# Fitting a helical minibinder to a DNA repair methyltransferase

A protein surface that mixes small hydrophobic side chains, exposed backbone and charged groups poses a chemical problem: a partner must cover the nonpolar parts while compensating the polar ones for the water they lose. The site considered here is such a surface, formed by helices and loops of methylated-DNA--[protein]-cysteine S-methyltransferase from Bacillaceae.

Target sequence: MNTFYRNVKVPVFGNVYLISTEKGLSHILVSKSEFAQFQLRHYVQEGDAESWAAKAEQELLDYFAGNRTNFEVPLDIMTGTPFQRQVWAVLSTIPYGEVWSYADVARAINNPKAVRAVGQANRANPIPVIVPCHRVIGKSGKLTGYAGKQIGLKEELLQLEGMNAQNGMLIRG

Starting minibinder, 74 residues: QRDLFARYVSPEQRERIRERARELVAENPDADLNTLMQAFARYLRRELSPRDRRRAFNAYFFALLGAYDEERRR

Every structure here is a prediction, and every binding outcome is inferred from those structures, with nothing measured. Each variant is made from the best design so far, called the reference, and is compared with it.

## Along the binder's second and third helices

The first variant carries N34->Q in helix 2 and is predicted to bind worse than the starting design. The mutation keeps the amide and extends it by one methylene. Neither the starting design nor this variant can be placed reliably on the target, so there are no dependable contacts to explain the difference.

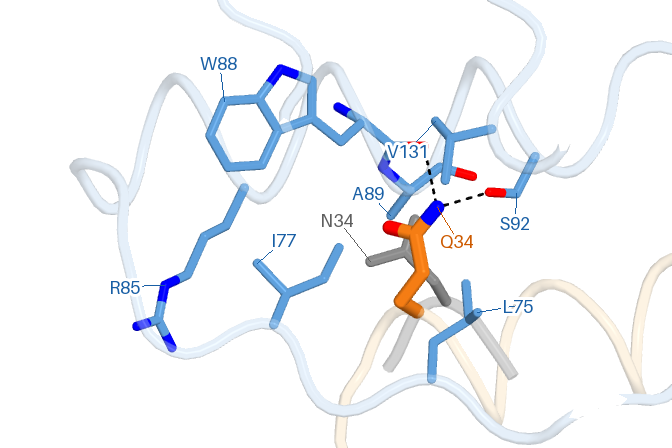
Binder mutation N34->Q, with the old side chain in gray, the new one in orange, and target residues L75, I77, R85, W88, A89, S92 and V131 in blue. Throughout, dashed lines are the polar contacts of just the one model drawn; the description keeps to bonds found in a majority of the models.

G66->Q, in helix 3, is also predicted to bind worse. Glutamine generally suits a helix better than glycine does, but that tendency brings no net benefit here, and the binder's position stays uncertain.

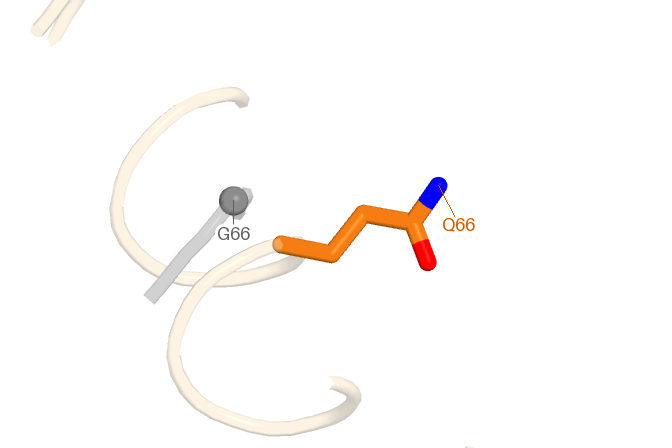
Binder mutation G66->Q, with no target residue near enough to draw.

With R54->H, earlier in helix 3, predicted binding is worse again. A long cation gives way to a shorter, mostly neutral ring, but without a reliable complex the loss cannot be traced to a particular partner.

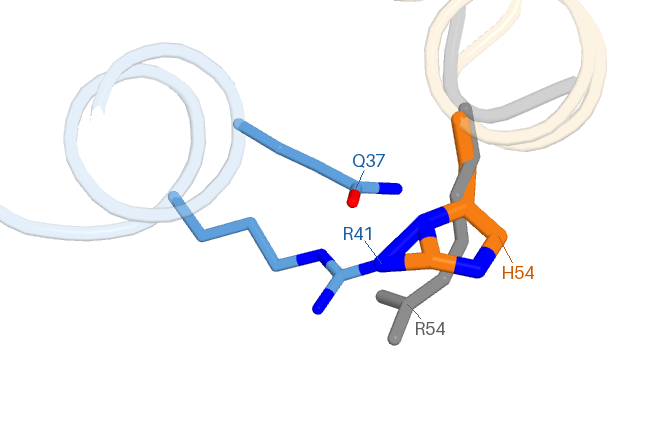
Binder mutation R54->H, with the old binder overlaid on the new pose and target residues Q37 and R41 shown.

The R45->W variant is predicted to bind worse. It replaces a charge late in helix 2 with a large aromatic ring, and the added nonpolar surface does not settle the binder onto the target.

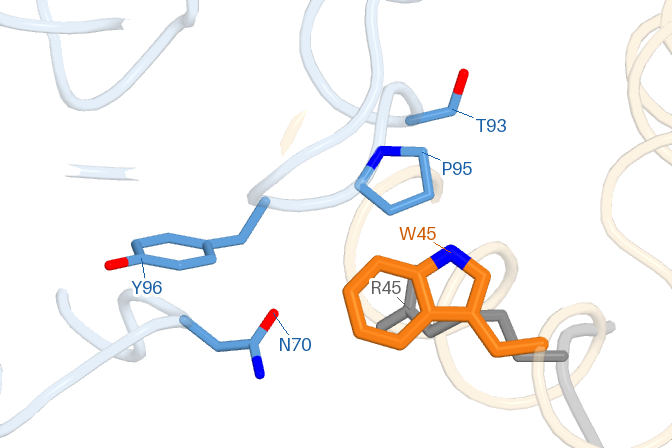
Binder mutation R45->W with target residues N70, T93, P95 and Y96.

For F62->M in helix 3, the prediction is worse binding. Methionine keeps the position hydrophobic while trading a flat ring for a flexible chain. Both complexes are too uncertain to show whether that shape matters.

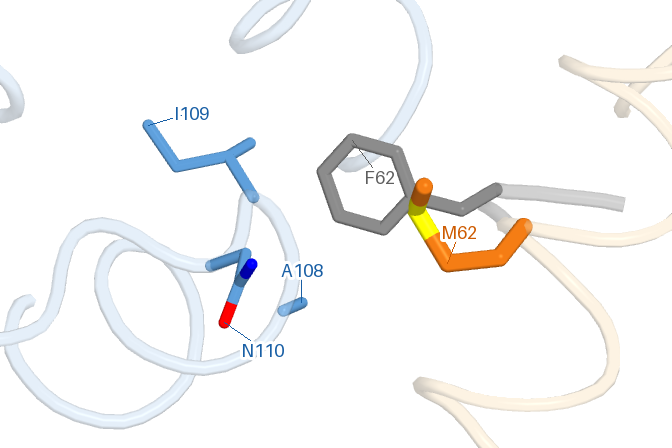
Binder mutation F62->M with target residues A108, I109 and N110.

N34->G returns to helix 2 and is predicted to bind worse. Glycine removes the amide and loosens the backbone. Either could be costly, though no trustworthy contacts are available to tell them apart.

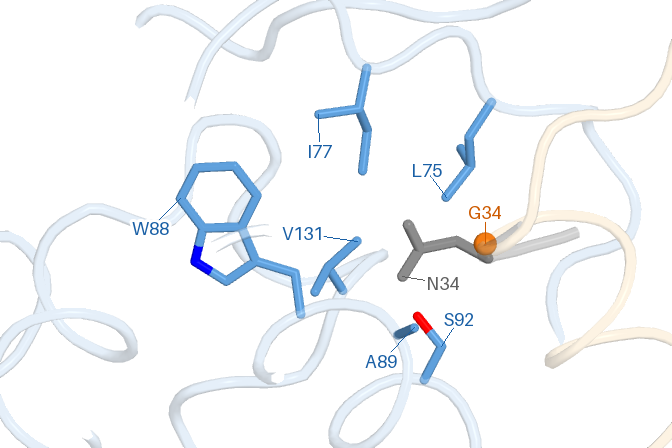
Binder mutation N34->G with target residues L75, I77, W88, A89, S92 and V131.

R45->L likewise gives worse predicted binding. Leucine favors helices and is smaller than tryptophan, yet the docking remains unresolved. Exchanging this arginine for a hydrophobic residue appears not to be enough.

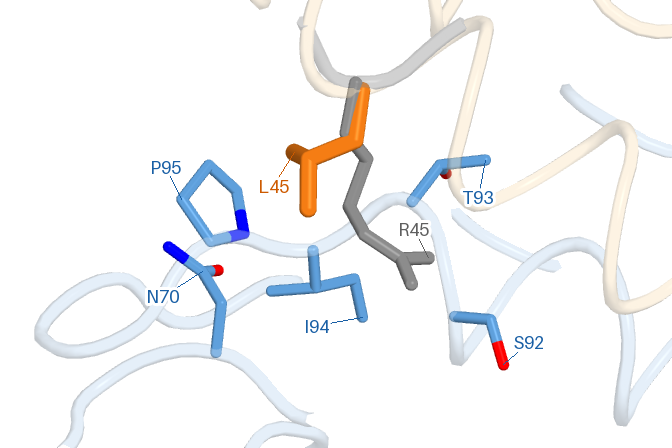
Binder mutation R45->L, with the old binder overlaid on the new pose and target residues N70, S92, T93, I94 and P95 shown.

In helix 3, F61->H is predicted to bind worse. Histidine retains an aromatic ring but is smaller and more polar. With the binder's placement in doubt, contacts offer no explanation.

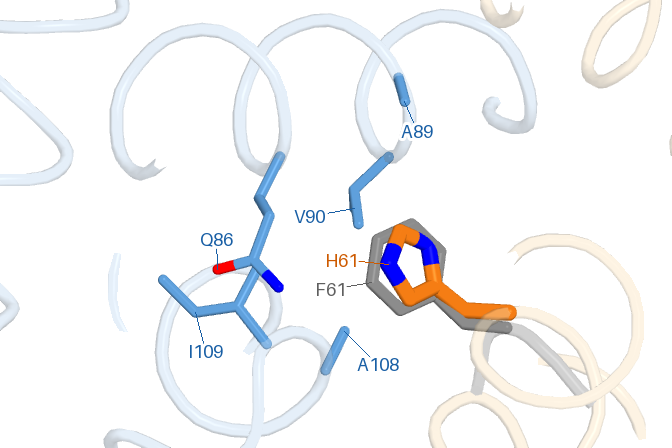
Binder mutation F61->H with target residues Q86, A89, V90, A108 and I109.

## The loop and the helices that follow it

D32->W, in the binder loop leading into helix 2, is predicted to bind worse. Aspartate often caps the start of a helix, which a tryptophan side chain cannot do. That is only a possible reason, since neither design docks convincingly.

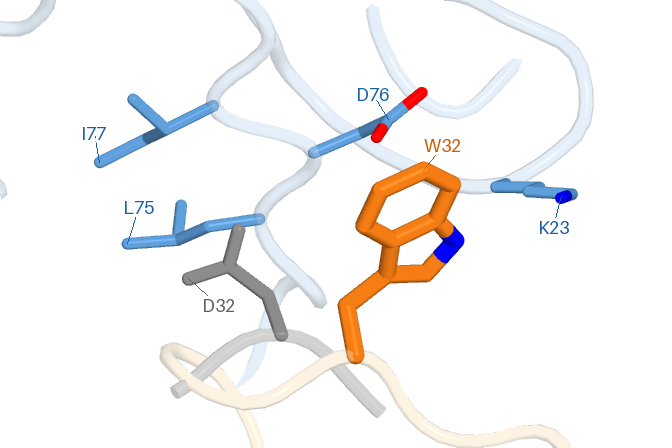
Binder mutation D32->W with target residues K23, L75, D76 and I77.

The variant with T35->I, early in helix 2, has worse predicted binding. Isoleucine keeps threonine's branched shape but lacks its hydroxyl. How the binder sits remains unclear, and so does the cause.

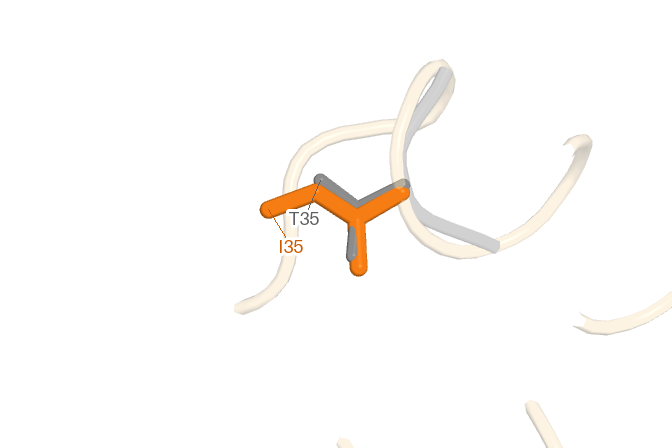
Binder mutation T35->I, with the old binder overlaid on the new pose and no target residue near enough to draw.

F61->M is predicted to bind worse, again without a dependable placement. Neither a polar ring nor a flexible hydrophobic chain matches phenylalanine here, which suggests that both shape and nonpolar character count. The starting design is still the reference.

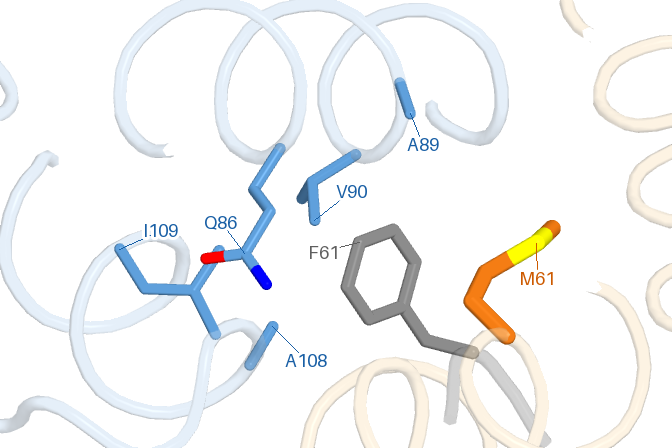
Binder mutation F61->M with target residues Q86, A89, V90, A108 and I109.

The R45->Q variant is predicted to bind far better and becomes the reference. The binder now takes a well-defined position, with its Q45 resting against P95 in a target loop.

Loss of the positive charge cannot be the whole explanation, because tryptophan and leucine remove it too. A reasonable inference is that this spot favors a neutral but polar side chain of moderate size. Glutamine can lay its methylenes against a proline ring while its amide stays hydrated.

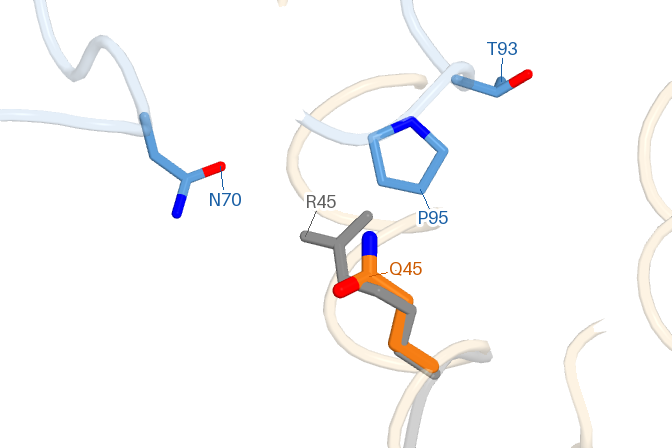
Binder mutation R45->Q with target residues N70, T93 and P95.

## The start of helix 2

N34->Q, now made alongside Q45, is predicted to bind far worse. In the reference, binder N34 nestles against target I77 and S92, and it hydrogen-bonds to S92 and to the backbone of A89. With glutamine, the whole binder loses its defined placement.

Hydrogen bonds depend on distance and angle, so an extra methylene plausibly carries the amide past its partners. Together with the earlier glycine variant, this suggests a need for an amide at just the reach of asparagine.

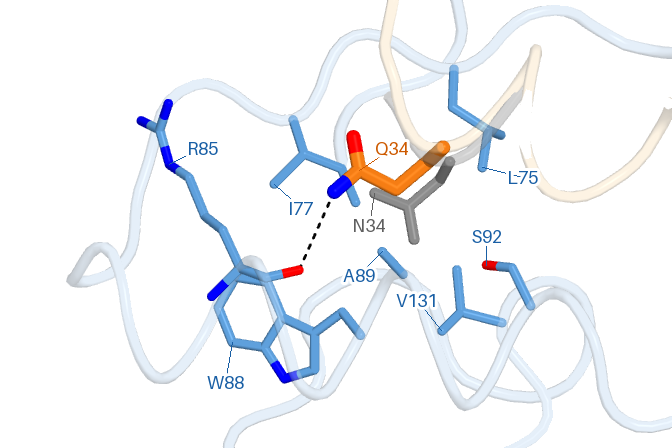
Binder mutation N34->Q with target residues L75, I77, R85, W88, A89, S92 and V131.

For the neighboring mutation L33->R, predicted binding is also far worse. Binder L33 lies against target A89 in the reference, whereas the arginine variant has no reliable docking. An alanine methyl group suits leucine and offers nothing to a charge. Repulsion from nearby target R85 may add to the cost, although that is conjecture. The reference keeps both L33 and N34.

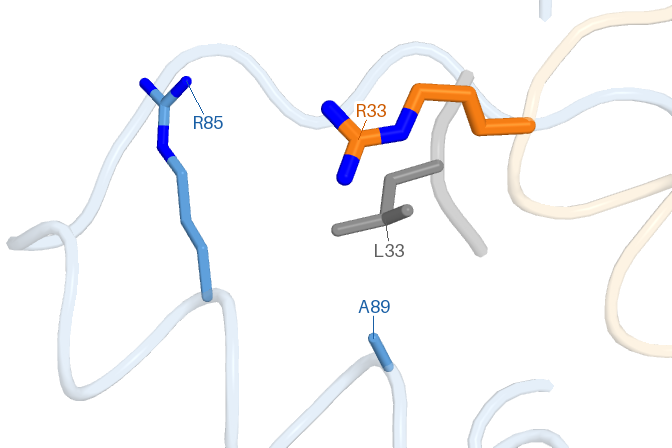
Binder mutation L33->R with target residues R85 and A89.

## Helix 3 and the middle of helix 2

F57->R, in helix 3, is predicted to bind better. The original phenylalanine contacts target V90, T93, W100 and A108. Arginine keeps the contact with W100, gives up the others and forms a salt bridge with target D104. Elsewhere, binder R54 no longer rests against W100.

Arginine's long stem and flat, charged tip can lie along a tryptophan while reaching a neighboring carboxylate. This pairing seems to outweigh the lost packing, showing how a well-packed hydrophobic residue can still be improved upon. R57 joins Q45 in the reference.

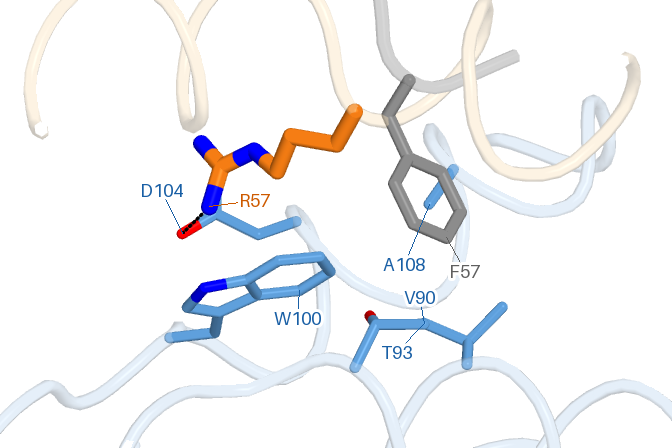
Binder mutation F57->R with target residues V90, T93, W100, D104 and A108.

With A39->R in helix 2, the binder is predicted to bind better, and the mutation is kept. A39 has no consistent contact with the target, and R39 only grazes target E72. The clearer changes occur nearby: binder R42 gains a salt bridge with E72, while binder N34 loses its packing against target S92 but retains the hydrogen bond.

The benefit may therefore be indirect. Extra positive charge near an acidic loop, or a small shift that brings R42 into range, could account for it, since the light contact of R39 explains little alone.

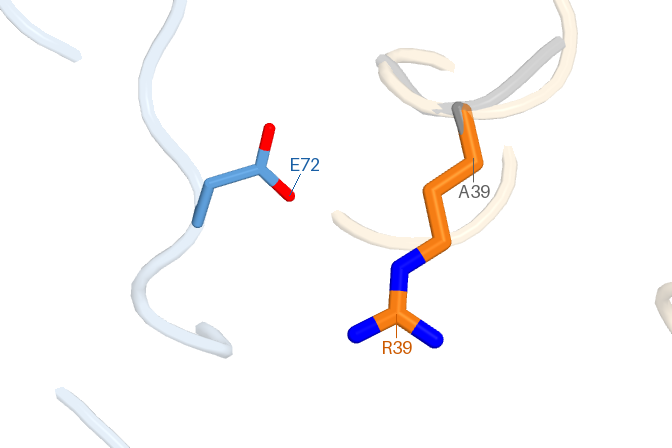
Binder mutation A39->R with target residue E72.

## The interface as a whole

The best design overall carries A39->R/R45->Q/F57->R. It is predicted to bind far better than the starting design, and its interface is modelled with confidence.

Final sequence: QRDLFARYVSPEQRERIRERARELVAENPDADLNTLMQRFARYLQRELSPRDRRRARNAYFFALLGAYDEERRR

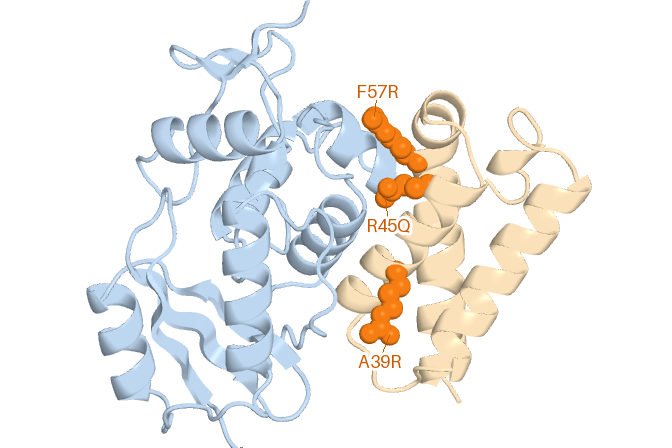
The whole final complex, with the target in pale blue, the binder in pale orange and the side chains changed by A39->R/R45->Q/F57->R as orange spheres.

The predictions favor a nonpolar center built from helices 2 and 3. Binder L33 and M37 cover target A89, while M37 and A41 meet target T93. Binder F61 lies against target Q86, A89, V90 and I109, and F62 against target I109 and N110.

Around that center, they favor polar side chains that reach the target's backbone. Binder D32 hydrogen-bonds to it at I77, N34 at A89, T35 at L75, Q38 at I130, R42 at F71, and N58 at R107 and A108. Binder arginines also pair with the target's acids: R42 with E72, R53 with E98, and R57 with D104. Positions that are never mutated, such as 37, 38 and 53, are supported by modelled contacts alone.

Among the side chains compared, the predictions prefer leucine at binder position 33, a short amide at 34, threonine at 35, a neutral amide at 45, arginine at 39 and 57, and phenylalanine at 61 and 62. They also prefer aspartate to tryptophan at 32, despite the like charge of target D76 nearby. They argue against lengthening or removing the side chain at 34, placing arginine against target A89, using arginine or a bulky hydrophobic residue at 45, and giving up the phenyl rings at 61 and 62.